# A helical minibinder against V-type proton ATPase subunit E

The surface covered by the binder was largely helical, with aromatic and aliphatic side chains bordered by lysine, arginine and glutamate. It belongs to subunit E of the V-type proton ATPase from Candidatus Marsarchaeota group 2, and the sequence used may represent one domain of that protein. The 65-residue binder met it mainly through its second and third helices.

Target sequence: MAELEAEYAQKMDEARRSNENEISRLKEDAEKQAKHLSEKEKTKILGSARLQAKRIVAEAKQMYVERGVEWMVKTLQKYSTSQEYKKLLGKMFEYAKKRLGRDLSVRCRPQDKSVFEKLGASISSADLDSVGGAVFTSSDGSLELDLRFEELIRLRGEELRSAIMGLAESNS

Starting binder sequence: MSESEAEELSKTPFGKRVYKNMFKLTIILARFVAEAAGLDPDDPEVINWFAKWFRENFLEAMKTL

Folding the sequences together gives this model.
């Protein structure tokens, strides 16, 4: 009788401990799952924030590049009113003659015609609407040399944009 | 930006960095212009005009920022 009651009490203690271990395991599993879900949500939030930050930076860089191009055009417009620009037109004409032959024709802005007249150039009747520079055509019309400032910016545009972008990235 | 605001900003460390960066851009442009005329990219007539013009016109340039 006493041994049977002691054995029953021992089995009840073993069952209680087993239940406590199972509760502890379930609690640990729930804690691990909650931590895992929290870390996944944190990763998702941080990823989204990083994408938004990249978009903001890319938009700001694009605006900076646009303003840089505007700055270059404004600077060239001012240069095109200078005496030094008139000397440059003479050097362009000598360069064009070396490339196209001496009997070339010139298209230029109306205000630049007097410069080319003094140089003895054959001037086309078709006016040029340009920031500056000129377009030169060989005597037989087969070759053309476009030395307009707009054309230089267009042809070298990737190099110029990279230089402007480099300034934007310098944290200035 | 007003001219008064541009002048005050130009005296700061930020304004000095803007000056240096825009000067570099101006010199890059001057080199392209020289090359277009079949000149040395460092042609002094071209480079000096752009450098002098930038120094004299920096405040006006800052208004576009």
């Amino acid at each position: 009788m006493a041994e049977l009651e002691a054995e029953y009490a021992q089995k009840m203690d073993e069952a209680r401990r087993s239940n406590e271990n199972e509760i502890s395991r379930l609690k640990e599993d729930a804690e691990k799952q909650a931590k895992h879900l929290s870390e996944k949500e944190k990763t998702k939030i941080l990823g989204s924030a990083r994408l938004q930050a990249k978009r903001i930076v890319a938009e700001a860089k694009q605006m900076y590049v646009e303003r840089g191009v505007e700055w270059m055009v404004k600077t060239l417009q001012k240069y095109s009113t200078s005496q030094e620009y008139k000397k440059l037109l003479g050097k362009m004409f000598e360069y064009a003659k070396k490339r196209l032959g001496r009997d070339l024709s010139v298209r230029c802005r109306p205000q630049d015609k007097s410069v080319f007249e003094k140089l003895g150039a054959s001037i086309s009747s078709a006016d040029l609407d340009s920031v500056g520079g000129a377009v030169f055509t060989s005597s037989d019309g087969s070759l053309e040399l476009d030395l307009r400032f707009e054309e230089l910016i267009r042809l070298r545009g990737e190099e110029l944009r990279s230089a402007i972008m480099g300034l934007a990235e310098s944290n200035s | 930006m007003s001219e008064s605001e541009a002048e005050e900003l130009s005296k700061t460390p930020f304004g000095k960095r803007v000056y240096k960066n825009m000067f570099k851009l101006t010199i890059i442009l001057a080199r392209f212009v020289a090359e277009a005329a079949g000149l040395d990219p460092d042609d002094p007539e071209v480079i000096n005009w752009f450098a002098k013009w930038f120094r004299e016109n920096f405040l006006e340039a800052m208004k576009t920022l």

All complexes were computer models, and all binding outcomes were predicted from them rather than measured. Each trial made one or two substitutions in the parent sequence, meaning the best binder up to that point, and was judged against it.

Trial 1. The substitutions L25→A and I28→L, both in helix 2, gave a design predicted to bind far better. The leucine at position 25 had rested against target M72, I164 and L167, whereas the small alanine sat beside A163 and I164. At position 28, isoleucine had only grazed target L160 and A163, while leucine settled against E159 and L160. Binder V18 and M22 also reached target Y64. Removing bulk may have let the helix seat more favorably, although neither substitution was tested alone. Both entered the parent sequence.

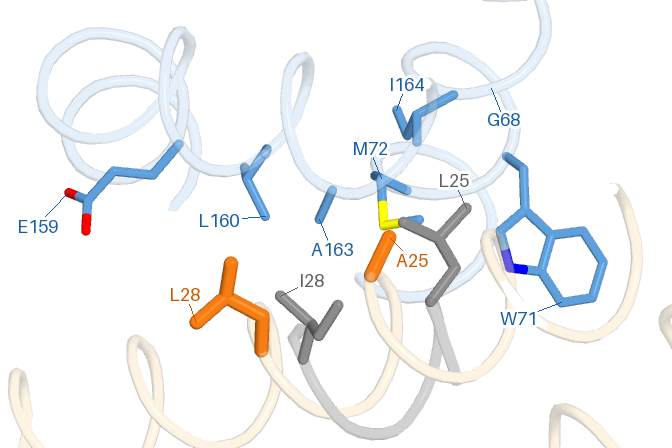
L25→A and I28→L near target M72, E159, L160, A163 and I164, with old side chains in gray, new ones in orange and target residues in blue. These views use one predicted model apiece and draw its polar contacts as dashes; the description keeps to bonds found in a majority of the models.

Trial 2. With N21→D and F32→I in helix 2, the binder performed about the same in silico. Position 21 stayed at the fringe of target Y64, A163 and I164. Isoleucine at position 32 kept the phenylalanine's contacts with target L152, R156 and L160 and gave up E159, which suggests that an aliphatic group could cover much of this patch. Neither substitution was kept.

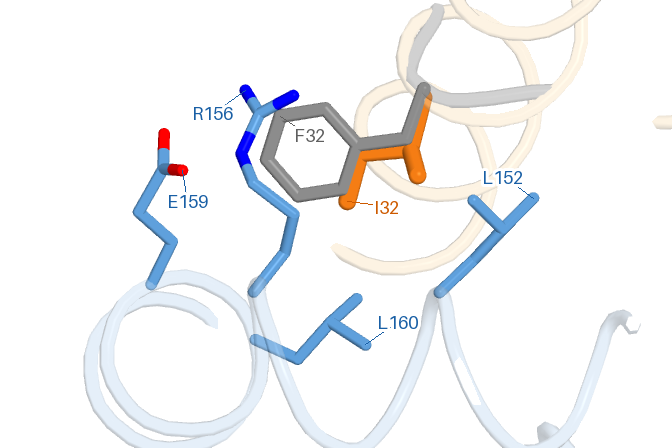
F32→I beside target L152, R156, E159 and L160.

Trial 3. A37→R, in helix 2, was predicted to bind no better and no worse. Arginine preserved the alanine's contacts with target L88 and M92, extended to L147 and F149, and formed a hydrogen bond to the L147 backbone. The cost of drawing a charged group out of water may have offset these additions. Alanine remained.

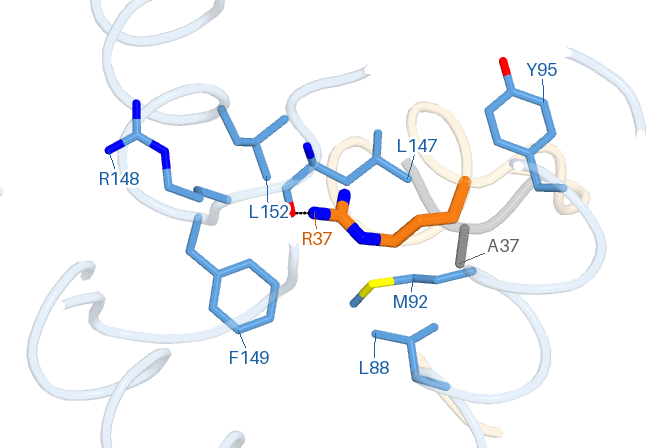
A37→R among target L88, M92, L147 and F149.

Trial 4. A variant combining N21→I in helix 2 with N57→V in helix 3 was expected to be a far weaker binder. Isoleucine lay against target Y64 and L167 where asparagine had made only glancing contacts, and valine added target T75 to the existing contact of position 57 with W71. However, the whole binder shifted: its R17 reached target N171 and S172, while its V18 and M22 left target Y64. The new nonpolar contacts may have come at the expense of the overall fit, but the loss could not be assigned to either substitution. Both were dropped.

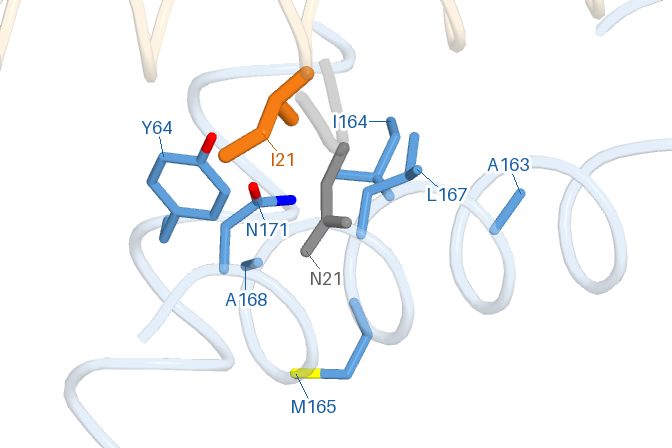
N21→I with target Y64, I164, L167 and neighboring residues.

Trial 5. T26→F together with L29→I, in helix 2, left predicted binding essentially unchanged. Position 26 exchanged a hydrogen bond to target W71 for nonpolar contact with W71, M72 and T75. Isoleucine at position 29 held on to target L76 and L160 but lost M72. Gains and losses may have balanced, or each may have mattered little. The parent sequence stood.

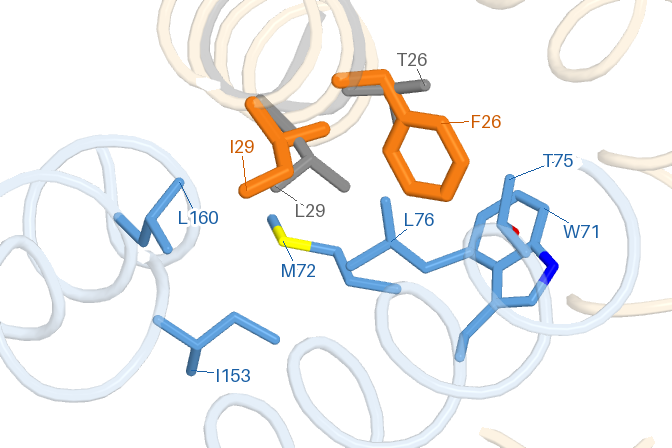
T26→F and L29→I facing target W71, M72, T75, L76 and L160.

Trial 6. The single substitution L29→F underperformed in silico by a wide margin. Leucine had contacted target M72, L76 and L160, and the ring reached these as well as F149, L152 and I153. Meanwhile binder F32 lost target L152, and binder T26 lost its hydrogen bond to target W71. Since isoleucine had been tolerated in trial 5, the likely difficulty was the size and rigidity of the ring, which could touch more of a hydrophobic pocket while fitting it less well. Leucine was retained.

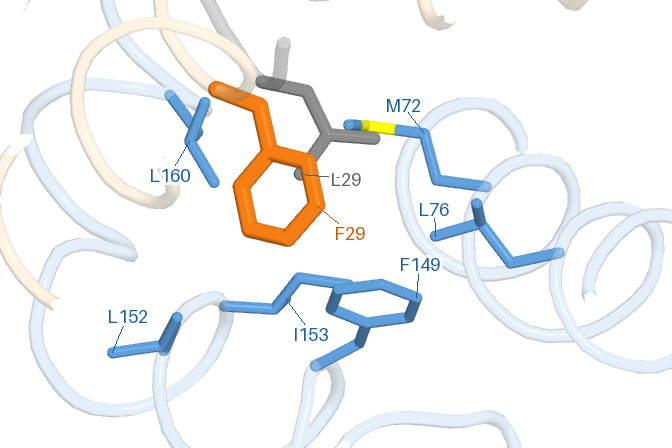
L29→F surrounded by target M72, L76, F149, L152, I153 and L160.

Trial 7. After W49→R in helix 3, the design was predicted to bind far worse. Tryptophan had lain across target K78, Y79 and E84, whereas arginine found no lasting partner. A broad indole can cover both an aromatic neighbor and the carbon stems of charged side chains, and flexible arginine apparently could not replace it, even with a glutamate available. The substitution was discarded.

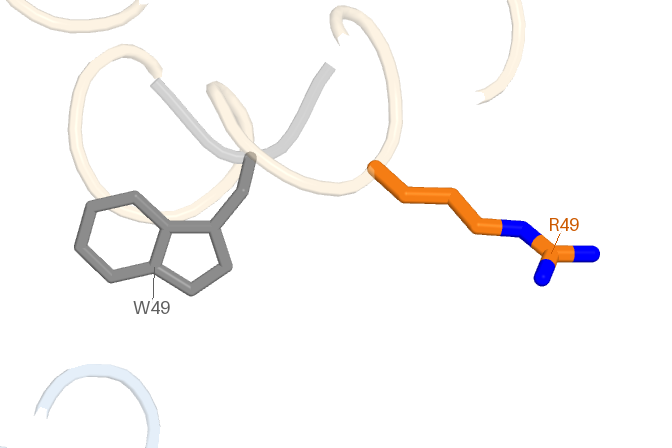
W49→R, with the old binder overlaid on the new pose and no target residue near enough to be drawn.

Trial 8. F54→Y, in helix 3, came out level with the parent sequence in silico. Phenylalanine had leaned on target W71, which tyrosine only brushed, while binder E60 gained contact with that same tryptophan. Close contact from position 54 therefore seemed dispensable, perhaps because several binder residues shared this part of the target. Phenylalanine stayed.

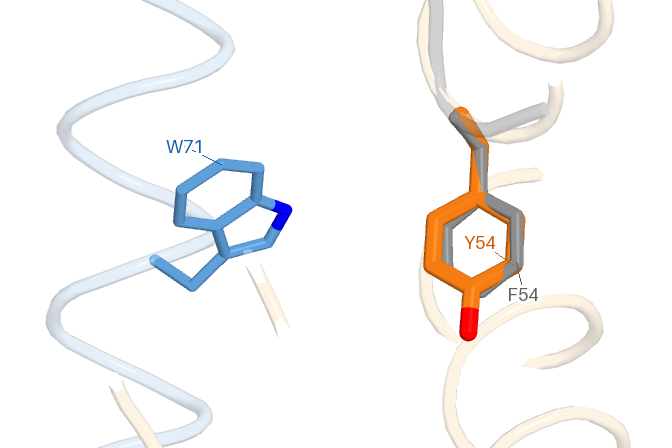
F54→Y next to target W71.

Trial 9. The helix 3 variant W53→D was expected to be about as strong a binder as the parent sequence. Tryptophan had covered target W71, T75 and K78 and formed a hydrogen bond to T75. Aspartate contacted only K78, but made a salt bridge with it. That pairing may have compensated for the lost ring, or this tryptophan may have contributed less than its size suggested. The change was not adopted.

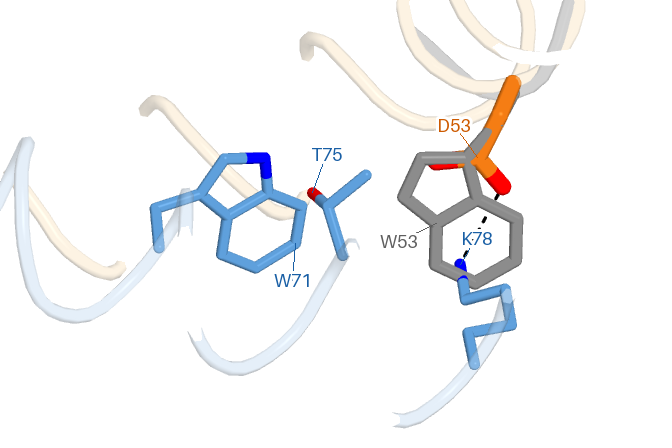
W53→D opposite target W71, T75 and K78.

Trial 10. A61→F, late in helix 3, outperformed the parent sequence in silico. Alanine had reached only target W71, while phenylalanine spanned Y64, R67, G68 and W71. A glycine leaves a hollow on the face of a helix, and the ring plausibly filled the one at target G68 between larger neighbors. The binder lost its M22 contact with target Y64 and its T26 hydrogen bond, but these had also vanished in neutral and unfavorable trials and so explained little. F61 was carried forward.

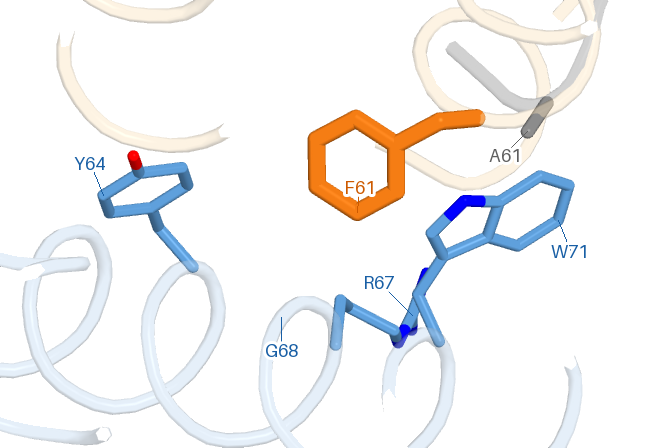
A61→F against target Y64, R67, G68 and W71.

Trial 11. G38→Q, in the loop between helices 2 and 3, made no appreciable difference to predicted binding. Glutamine rested on target Y95, which glycine had scarcely reached, while binder A37 lost target M92. A flexible polar side chain in a loop probably gained little from such a contact. Glycine was left in place.

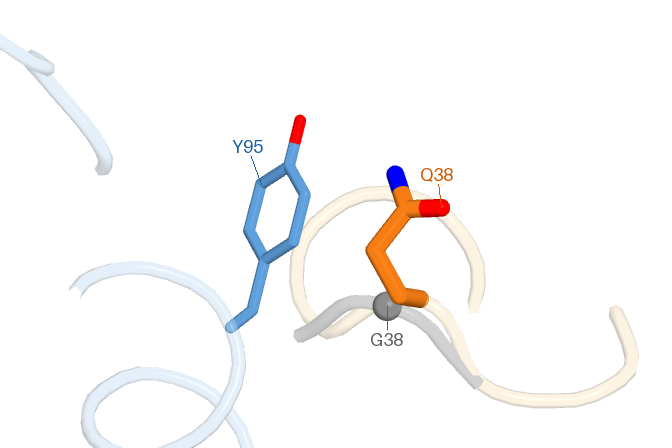
G38→Q beside target Y95.

Trial 12. With T64→Q at the end of helix 3, the design was predicted to bind about equally well. The threonine's backbone had formed a hydrogen bond to target R67, and glutamine instead formed one to target K74. This appeared to be an even exchange of polar interactions, and the parent sequence was unchanged.

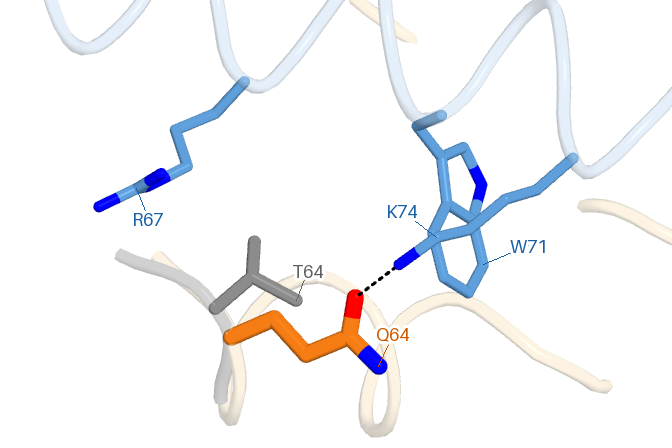
T64→Q near target R67, W71 and K74.

Trial 13. F50→S, in helix 3, roughly matched the parent sequence in silico. Phenylalanine had been in contact with target T75, L76 and Y79, and serine made no persistent contact at all. Small adjustments followed, including a move of binder V33 from target Y79 to L152, but the contacts did not explain why losing the ring cost so little. Serine was not taken up.

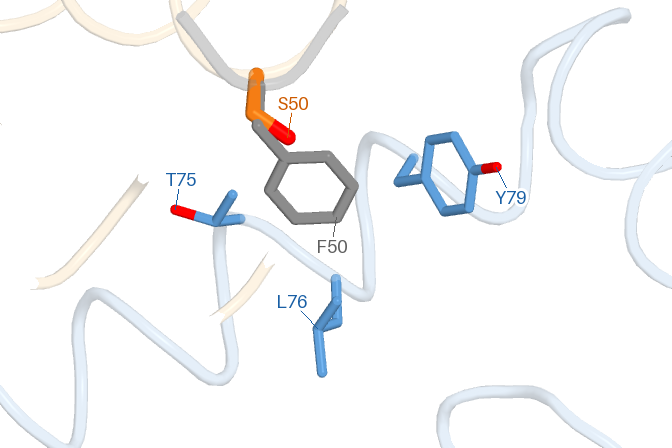
F50→S facing target T75, L76 and Y79.

Trial 14. The helix 2 pair R17→Y and F32→W was expected to yield neither a stronger nor a weaker binder. Tyrosine met target Y64 and formed a hydrogen bond to the backbone of target M165, where arginine had lacked a regular partner. Tryptophan added target L152 to the phenylalanine's contacts with R156, E159 and L160. Binder L28 and L29 both lost target L160, however, so the new contacts may simply have displaced old ones. Neither substitution was retained.

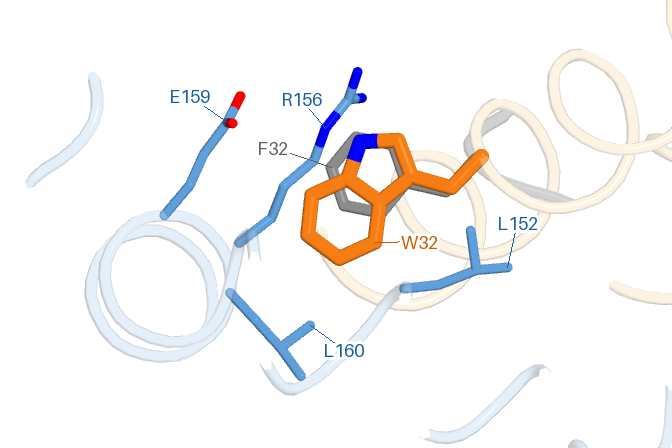
F32→W over target L152, R156, E159 and L160.

Trial 15. Predicted binding also held steady with L39→T in the loop and E45→W in helix 3. Threonine, like leucine, lay against target K91. Position 45 traded a salt bridge with target K87 for ring contacts with K87, L88 and K91. This lysine-bearing edge seemed to accept either a complementary charge or a broad nonpolar face. The pair was set aside.

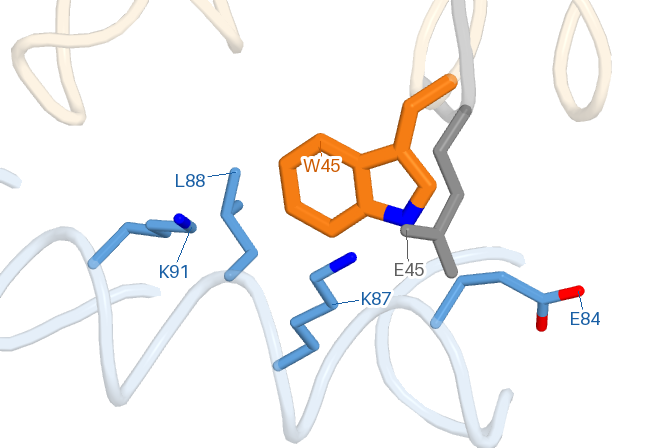
E45→W alongside target E84, K87, L88 and K91.

Trial 16. F50→L performed on a par with the parent sequence in silico. Leucine kept the ring's contacts with target T75 and Y79 but not L76, which binder V33 picked up. Taken with the serine variant, this suggested that position 50 placed few demands on its side chain. Phenylalanine again remained.

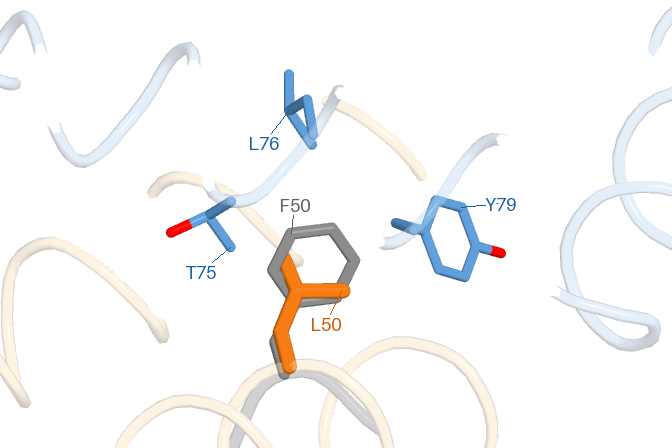
F50→L near target T75, L76 and Y79.

Trial 17. A design bearing N21→M and E35→D, both in helix 2, was predicted to bind much as before. Methionine touched target G166 in place of the asparagine's I164. The shorter aspartate lost the glutamate's salt bridge and only just reached target R156, so that bridge was apparently either minor or compensated. Neither substitution was carried forward.

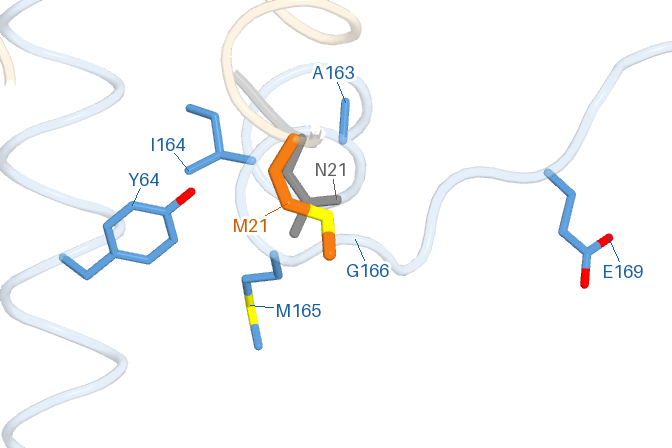
N21→M near target Y64, I164, G166 and E169.

The best design overall was that of trial 10, which carried L25→A, I28→L and A61→F. Its interface was modeled with confidence, and it was predicted to bind far better than the starting design.

Best binder sequence: MSESEAEELSKTPFGKRVYKNMFKATILLARFVAEAAGLDPDDPEVINWFAKWFRENFLEFMKTL

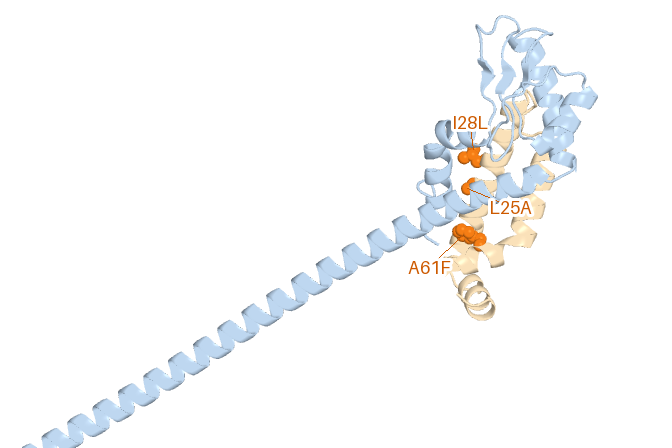
The whole final complex, with the target in pale blue, the binder in pale orange and the side chains from L25→A, I28→L and A61→F as orange spheres.

The predictions favored a binder whose nonpolar side chains matched the relief of the target. On helix 2, this meant a small alanine at position 25 paired with leucine at 28, facing target M72, A163, E159 and L160, and a medium-sized aliphatic residue at 29 against target L76 and L160. On helix 3, it meant tryptophan at 49 across target K78, Y79 and E84, and phenylalanine at 61 over target G68, between Y64 and W71.

The changes to avoid were phenylalanine at binder position 29, arginine at 49, and the combination of isoleucine at 21 with valine at 57. Binder positions 32, 50, 53 and 54 accepted replacement in the variants tried, and adding or exchanging hydrogen bonds and salt bridges brought no clear gain. The models favored well-placed side chains of suitable size over a simple increase in contact.